The surface this nanobody covers lies on a nucleotidyltransferase family protein from Clostridium. It takes in a helix near the N-terminus, where acidic and hydrophobic side chains sit side by side, along with nearby strands and loops.

The target sequence is: MLKREDIMEILEELNFPKEHYWVLAGASLVMHGVKNETRDIDLGCSKFLFESLIKNGYKPIVLKNSSRVIRVNEGLEIFEEWNVDNVELINNLPVGSLESIRKHKIKLGREKDLRDIELIDSFLQQK

The starting nanobody is: EVQLVESGGGVVQPGGSLRLSCVASRIITRIRGTAWYRQTPGNQRDWLATIIGKKLISYADSVKGRFTVSRDNAKNTVYLQMNSLRPEDTALYYCRDIANGYWGQGTLVTVSS

Computed backbone of the complex, before any changes:
Amino acid sequence: MLKREDIMEILEELNFPKEHYWVLAGASLVMHGVKNETRDIDLGCSKFLFESLIKNGYKPIVLKNSSRVIRVNEGLEIFEEWNVDNVELINNLPVGSLESIRKHKIKLGREKDLRDIELIDSFLQQK
Amino acid sequence: EVQLVESGGGVVQPGGSLRLSCVASRIITRIRGTAWYRQTPGNQRDWLATIIGKKLISYADSVKGRFTVSRDNAKNTVYLQMNSLRPEDTALYYCRDIANGYWGQGTLVTVSS
């Protein structure tokens, strides 16, 4: 399980250009303080960064909807153009805004996403 | 700029163990995300293991359960512990800095009776 410090350490060691990626899903909730830990890191990235990673030897996987992902390992996936409305800097790292993450989870509508929406809403009420 | 140095290679009998080290060898530079590879003559380098931070660790199927990657931040060093070595593990072993793609010079491991 990865805590905020683990996520920060991993992203800093990858050293991707910060204007070209953003933290998503469970890792974003940890960075925002909504959750304490997560199993893995999902990143969205620009087409530019995605192509750069391919040139540097990363192998893309084409998904059924024609979008692409790079699996760096079991705990780190990078999705080409999984866009969000807003990106915030948290601890100087680019993270999808809670509102953007919430909006995407509503569209997905899975039971785990509904639980995450509840956590987000509870967190926002305390602010 | 990061320059990596591997060490710990040698000759060992089948079933034996070795621990390889990868250290940044120039200016005060923190060791970062690191991958281990190996190469036999005439072949491309094969990926073996990756460690990014302290917790993000992965292994190739061919070495899973026998090799362990770890790091000691105080010593600025990443290790590859190799157990249950087989003759087919004979190769030149390299570490690579993931962020910038730098390679070490390699350290030779020979597994033979």

Every structure and binding outcome here is computed from models of the two proteins together, and none is measured. Residues are numbered sequentially along each chain, without an antibody numbering scheme. Each trial alters the reference, meaning the best design so far.

## Trial 1: R32Q and G33S

What happens when CDR1 takes R32Q and G33S? The binder's R32 rests against target E13, and G33 hydrogen-bonds to that glutamate through its backbone.

The pair is predicted to diminish binding sharply, leaving the nanobody without a reliable placement. Lost charge or crowding at the glycine could be responsible.

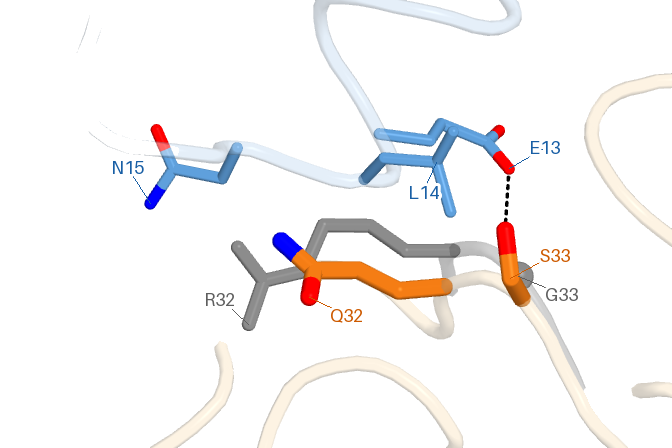
R32Q and G33S, with old side chains in gray, new ones in orange, and target E13, L14 and N15 in blue. Here and below, any dashes link polar atoms that lie close in one sampled model; the discussion ignores those that don't recur across predictions.

## Trial 2: T29G and N100Y

Do T29G in CDR1 and N100Y in CDR3 matter, given that neither original residue keeps a steady hold on the target?

Together they are predicted to boost binding, and both enter the reference. G29 stays out of contact and Y100 only grazes target N15, so the contacts leave the gain largely unexplained.

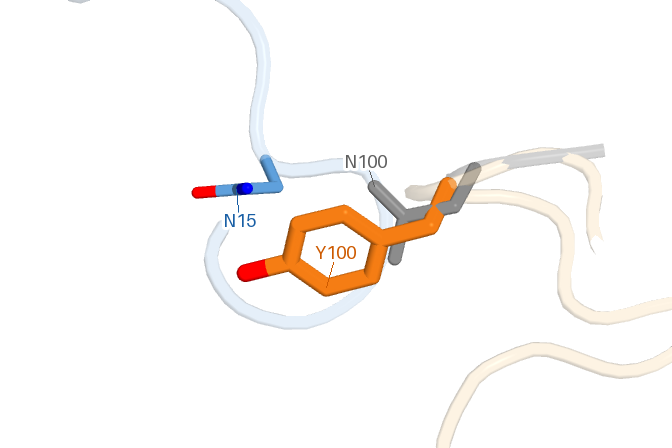
N100Y beside target N15.

## Trial 3: G33P and I52F

How does the binder respond to G33P and I52F? G33 bonds to target E13, while I52 in CDR2 nestles against the helix's I10 and L14.

Predicted binding diminishes greatly, and no dependable complex emerges. Proline has no backbone NH to donate and phenylalanine needs more room, so either might spoil the fit.

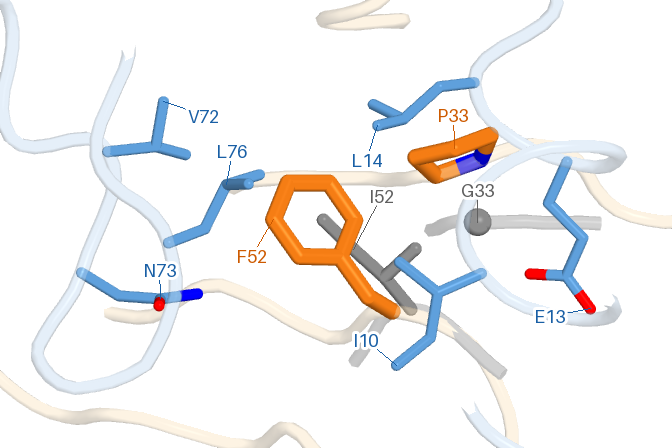
G33P and I52F with target residues including I10, E13 and L14.

## Trial 4: L56F and S58T

What about L56F and S58T in CDR2? L56 lies against target I10, N73, G75 and L76, and S58 hydrogen-bonds to N73.

These substitutions are predicted to diminish binding, although both new residues keep those partners. Elsewhere, contacts form with target N15, N56 and Y58, but binder I52, K55 and K64 lose touch with target L2, L14 or E74. The added bulk may shift the nanobody on its site.

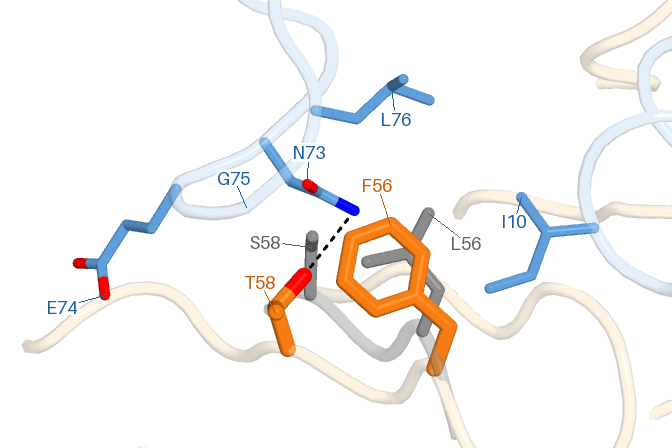
L56F and S58T with target I10 and N73 through L76.

## Trial 5: I52W and G53S

Where do I52W and G53S lead? Binder I52 meets target I10 and L14, and the backbone of G53 hydrogen-bonds to E13.

Binding is expected to diminish severely, with no trustworthy pose. Both replacements are larger and may hold CDR2 away from the helix.

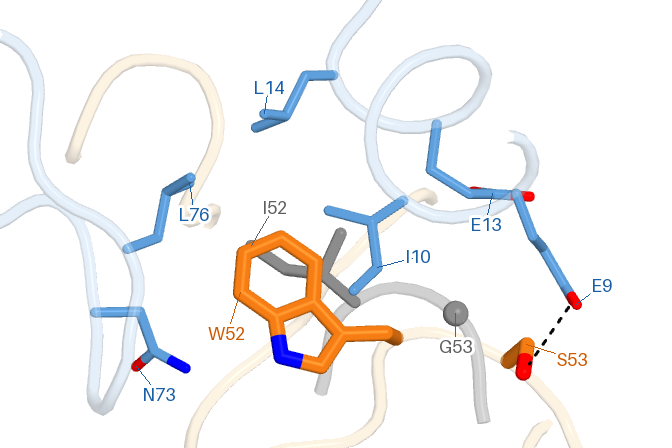
I52W and G53S with target residues including E9, I10, E13 and L14.

## Trial 6: G33L and Y100G

What comes of combining G33L with Y100G? G33 supplies a backbone bond to target E13, whereas Y100 just brushes N15.

The combination is predicted to diminish binding heavily, and its position on the target is uncertain. Crowding at binder position 33 would fit the earlier trials, though removing the tyrosine may contribute.

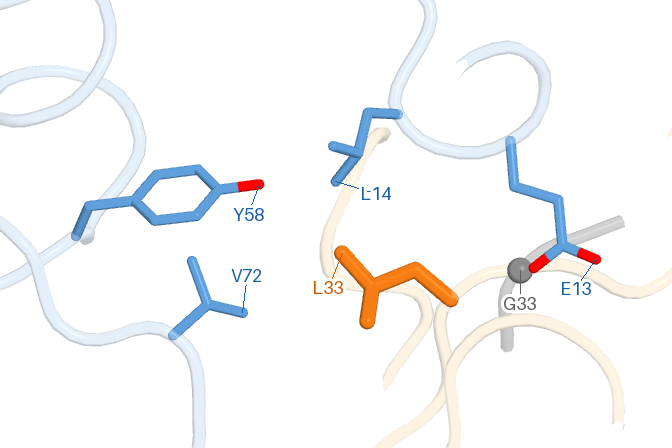
G33L with target E13, L14, Y58 and V72.

## Trial 7: G53Y and A99N

How do G53Y and A99N fare? G53 bonds to target E13 through its backbone, and A99 in CDR3 lightly touches target E13, L14 and N15.

Modelled binding is much diminished, with no convincing complex. A tyrosine ring probably struggles to fit where the backbone approaches so closely, but its effect cannot be separated from that of A99N.

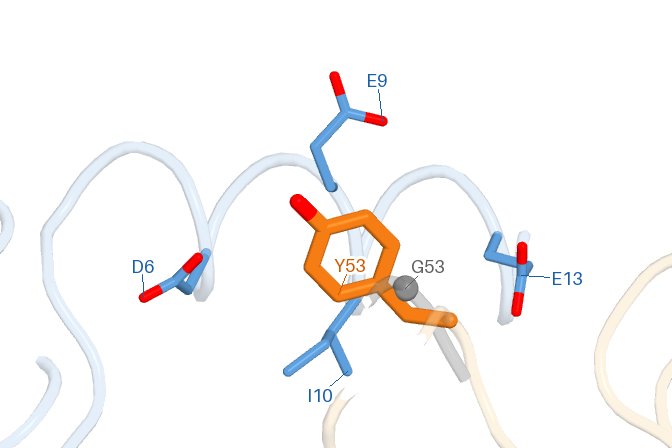
G53Y with target D6, E9, I10 and E13.

## Trial 8: K55Y and L56N

What do K55Y and L56N do to CDR2? K55 forms a salt bridge with target D6, leans on L2 and hydrogen-bonds to the backbone of M1. L56 sits among target I10, N73, G75 and L76.

They are predicted to diminish binding steeply, and the new contacts cannot be reliably assigned. Giving up a positive charge, a hydrophobic side chain or both is the likely cost.

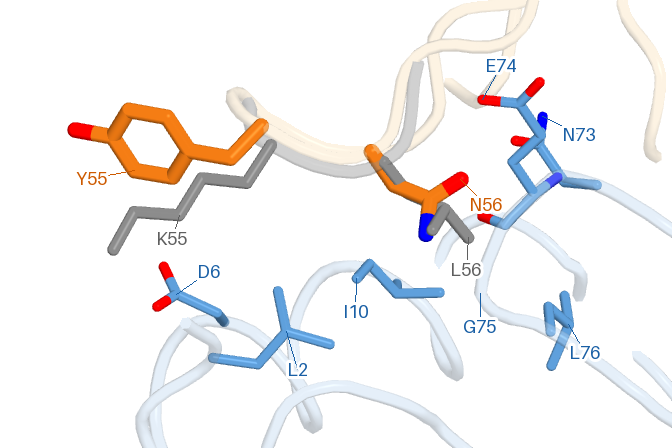
K55Y and L56N laid onto the earlier design's pose, with target residues including L2, D6, I10 and L76.

## Trial 9: K55N

What if K55N alone replaces the lysine that reaches target M1, L2 and D6?

This single substitution greatly diminishes predicted binding and leaves the pose unresolved. Asparagine is short and neutral, which suggests that lysine's reach and charge matter here.

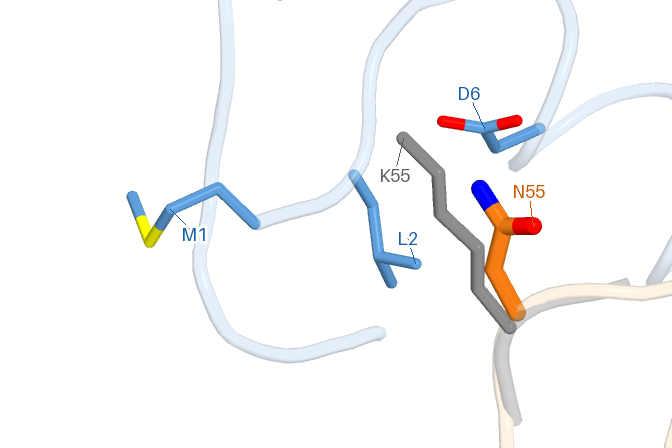
K55N with target M1, L2 and D6.

## Trial 10: T50N

Does T50N make a difference in CDR2, where the threonine only skims target N73?

It is predicted to boost binding strongly and joins the reference. N50 hydrogen-bonds to target N73 and the backbone of V72, while binder R96 gains a bond to the backbone of target N56. The amide probably reaches polar partners that threonine's shorter hydroxyl could not.

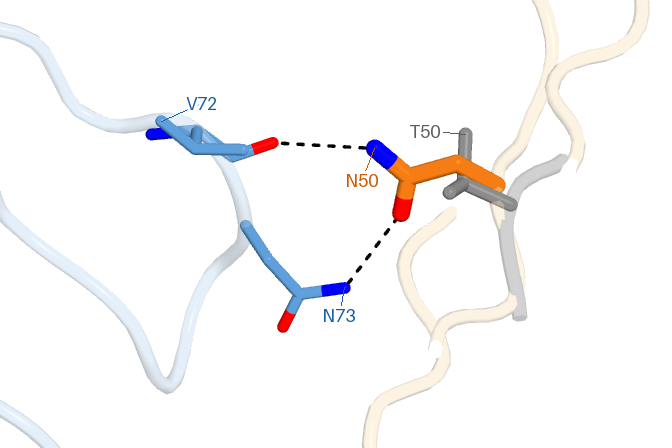
T50N with target V72 and N73.

## Trial 11: I31T and A99S

What is the effect of adding hydroxyls through I31T and A99S? I31 in CDR1 grazes target E13, and A99 sits loosely by E13, L14 and N15.

Binding is predicted to diminish. T31 remains marginal, while S99 gains hydrogen bonds to the backbones of target E13 and L14. These contacts do not explain the loss, a reminder that extra bonds need not improve a design.

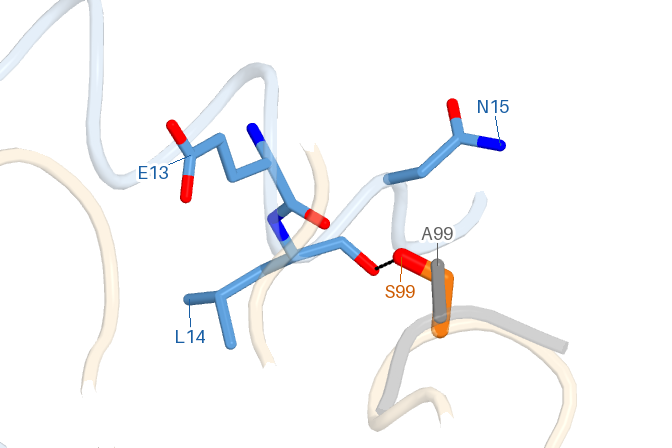
A99S with target E13, L14 and N15.

## Trial 12: I57L and I98L

Does side-chain branching matter, as changed by I57L and I98L? I57 in CDR2 brushes target N73, and I98 in CDR3 makes faint contact with target L14 and Y58.

The pair boosts predicted binding and is carried forward. L57 only skims target N73 and E74, but L98 settles against L14. A snugger hydrophobic fit is plausible, although neither substitution is tested alone.

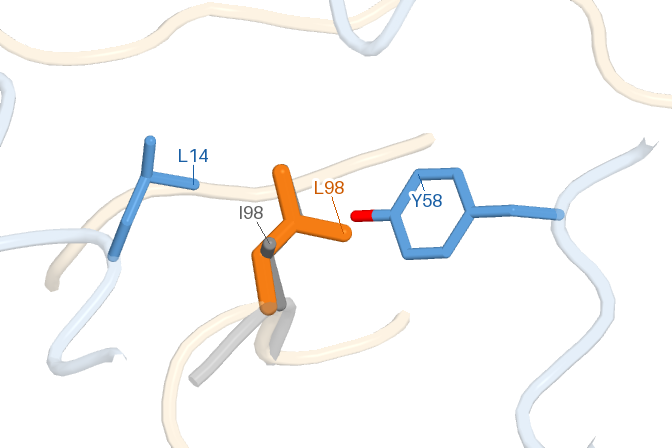
I98L with target L14 and Y58.

## Trial 13: S58K

How does S58K play out? In the reference, binder S58 lies against target N73 and E74 and hydrogen-bonds to the E74 backbone.

The lysine is predicted to diminish binding markedly. It retains only glancing contact and loses the hydrogen bond. Salt bridges from binder R30 to target E13 and from binder K54 to target E9 also vanish, as does the contact of L56 with target L2. Fit seems to matter more here than a charge opposite to E74.

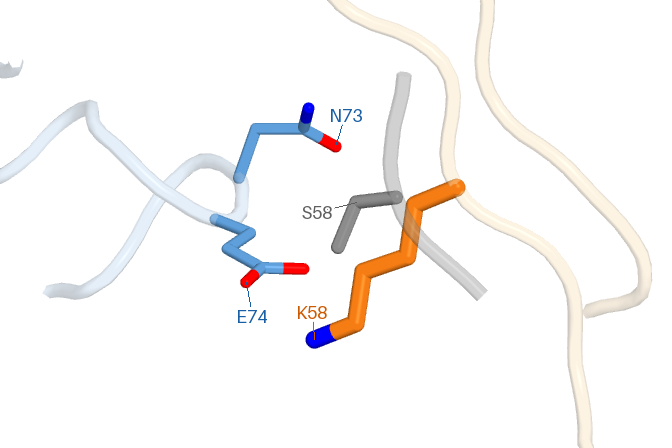
S58K with target N73 and E74.

## Trial 14: K54R

What changes with K54R, where the CDR2 lysine holds target E9 through a salt bridge and a backbone hydrogen bond?

Predicted binding is essentially unchanged, so the reference keeps lysine. Arginine preserves both interactions and lies more closely against E9, suggesting that either positive side chain serves.

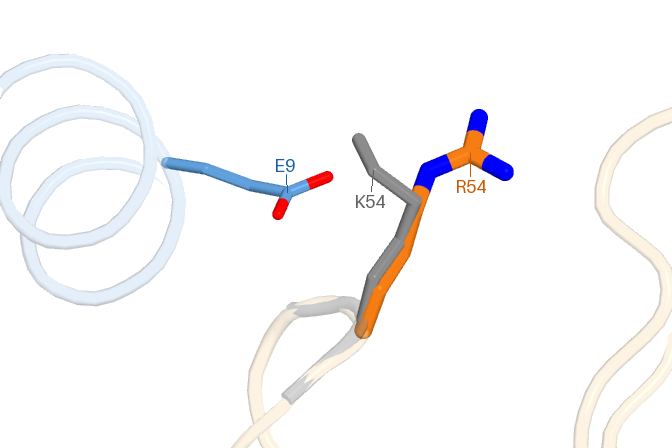
K54R beside target E9.

## Trial 15: S58Y and L98M

What follows from S58Y and L98M? S58 touches target N73 and bonds to the E74 backbone, while L98 rests on target L14.

A large drop is the result: the pair is predicted to diminish binding. M98 still meets L14, and the tyrosine spreads over target R71, N73 and E74 without serine's hydrogen bond. That loss echoes S58K, though methionine may share the blame.

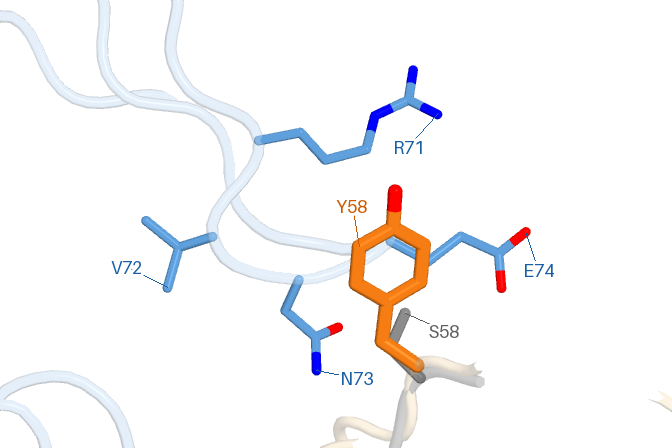
S58Y with target R71, V72, N73 and E74.

## Trial 16: G33T and N50V

How are G33T and N50V received? G33 bonds to target E13, and N50 bonds to target V72 and N73.

They are expected to diminish binding drastically, and no credible pose remains. Valine's side chain cannot hydrogen-bond and threonine may crowd the helix, so either could be the cause.

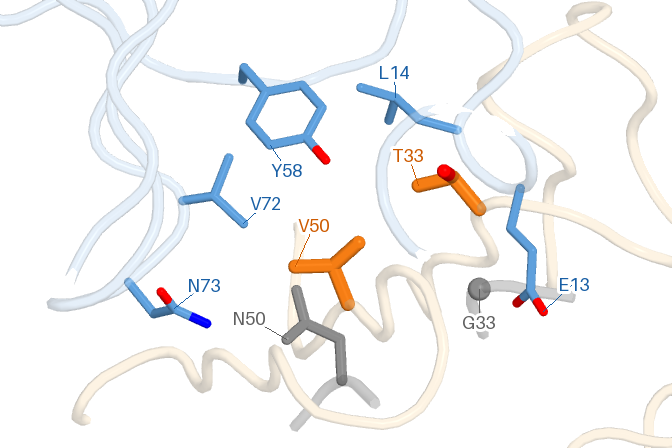
G33T and N50V with target E13, L14, Y58, V72 and N73.

## What this target wants

The best design carries T29G, T50N, I57L, I98L and N100Y. It has a confidently modelled interface and is predicted to bind far better than the start.

Its sequence is: EVQLVESGGGVVQPGGSLRLSCVASRIIGRIRGTAWYRQTPGNQRDWLANIIGKKLLSYADSVKGRFTVSRDNAKNTVYLQMNSLRPEDTALYYCRDLAYGYWGQGTLVTVSS

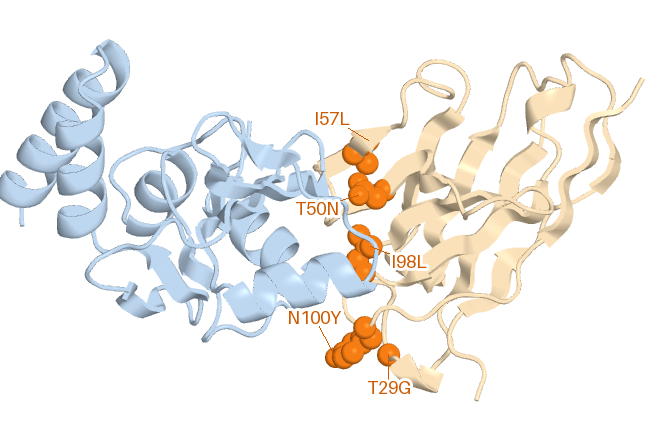
The final complex, with the target in pale blue, the binder in pale orange and side chains that differ from the start as orange spheres.

The predictions favor a binder that meets the acidic helix with positive charge: K55 for target D6, lysine or arginine at 54 for target E9, and R30 and framework R71 for target E13. They also favor keeping binder G33 and G53, whose backbones bond to E13. Every variant replacing either glycine fares much worse, although each carries a second substitution.

Aliphatic side chains at binder positions 52, 56 and 98 cover the hydrophobic patch around target I10 and L14. Along target V72 to E74, the models prefer compact polar residues, with asparagine at binder position 50 giving the clearest gain and serine suiting 58. They argue against shortening and neutralizing K55, against long or bulky residues at 58 and, less directly, against aromatic rings at 52 and 56.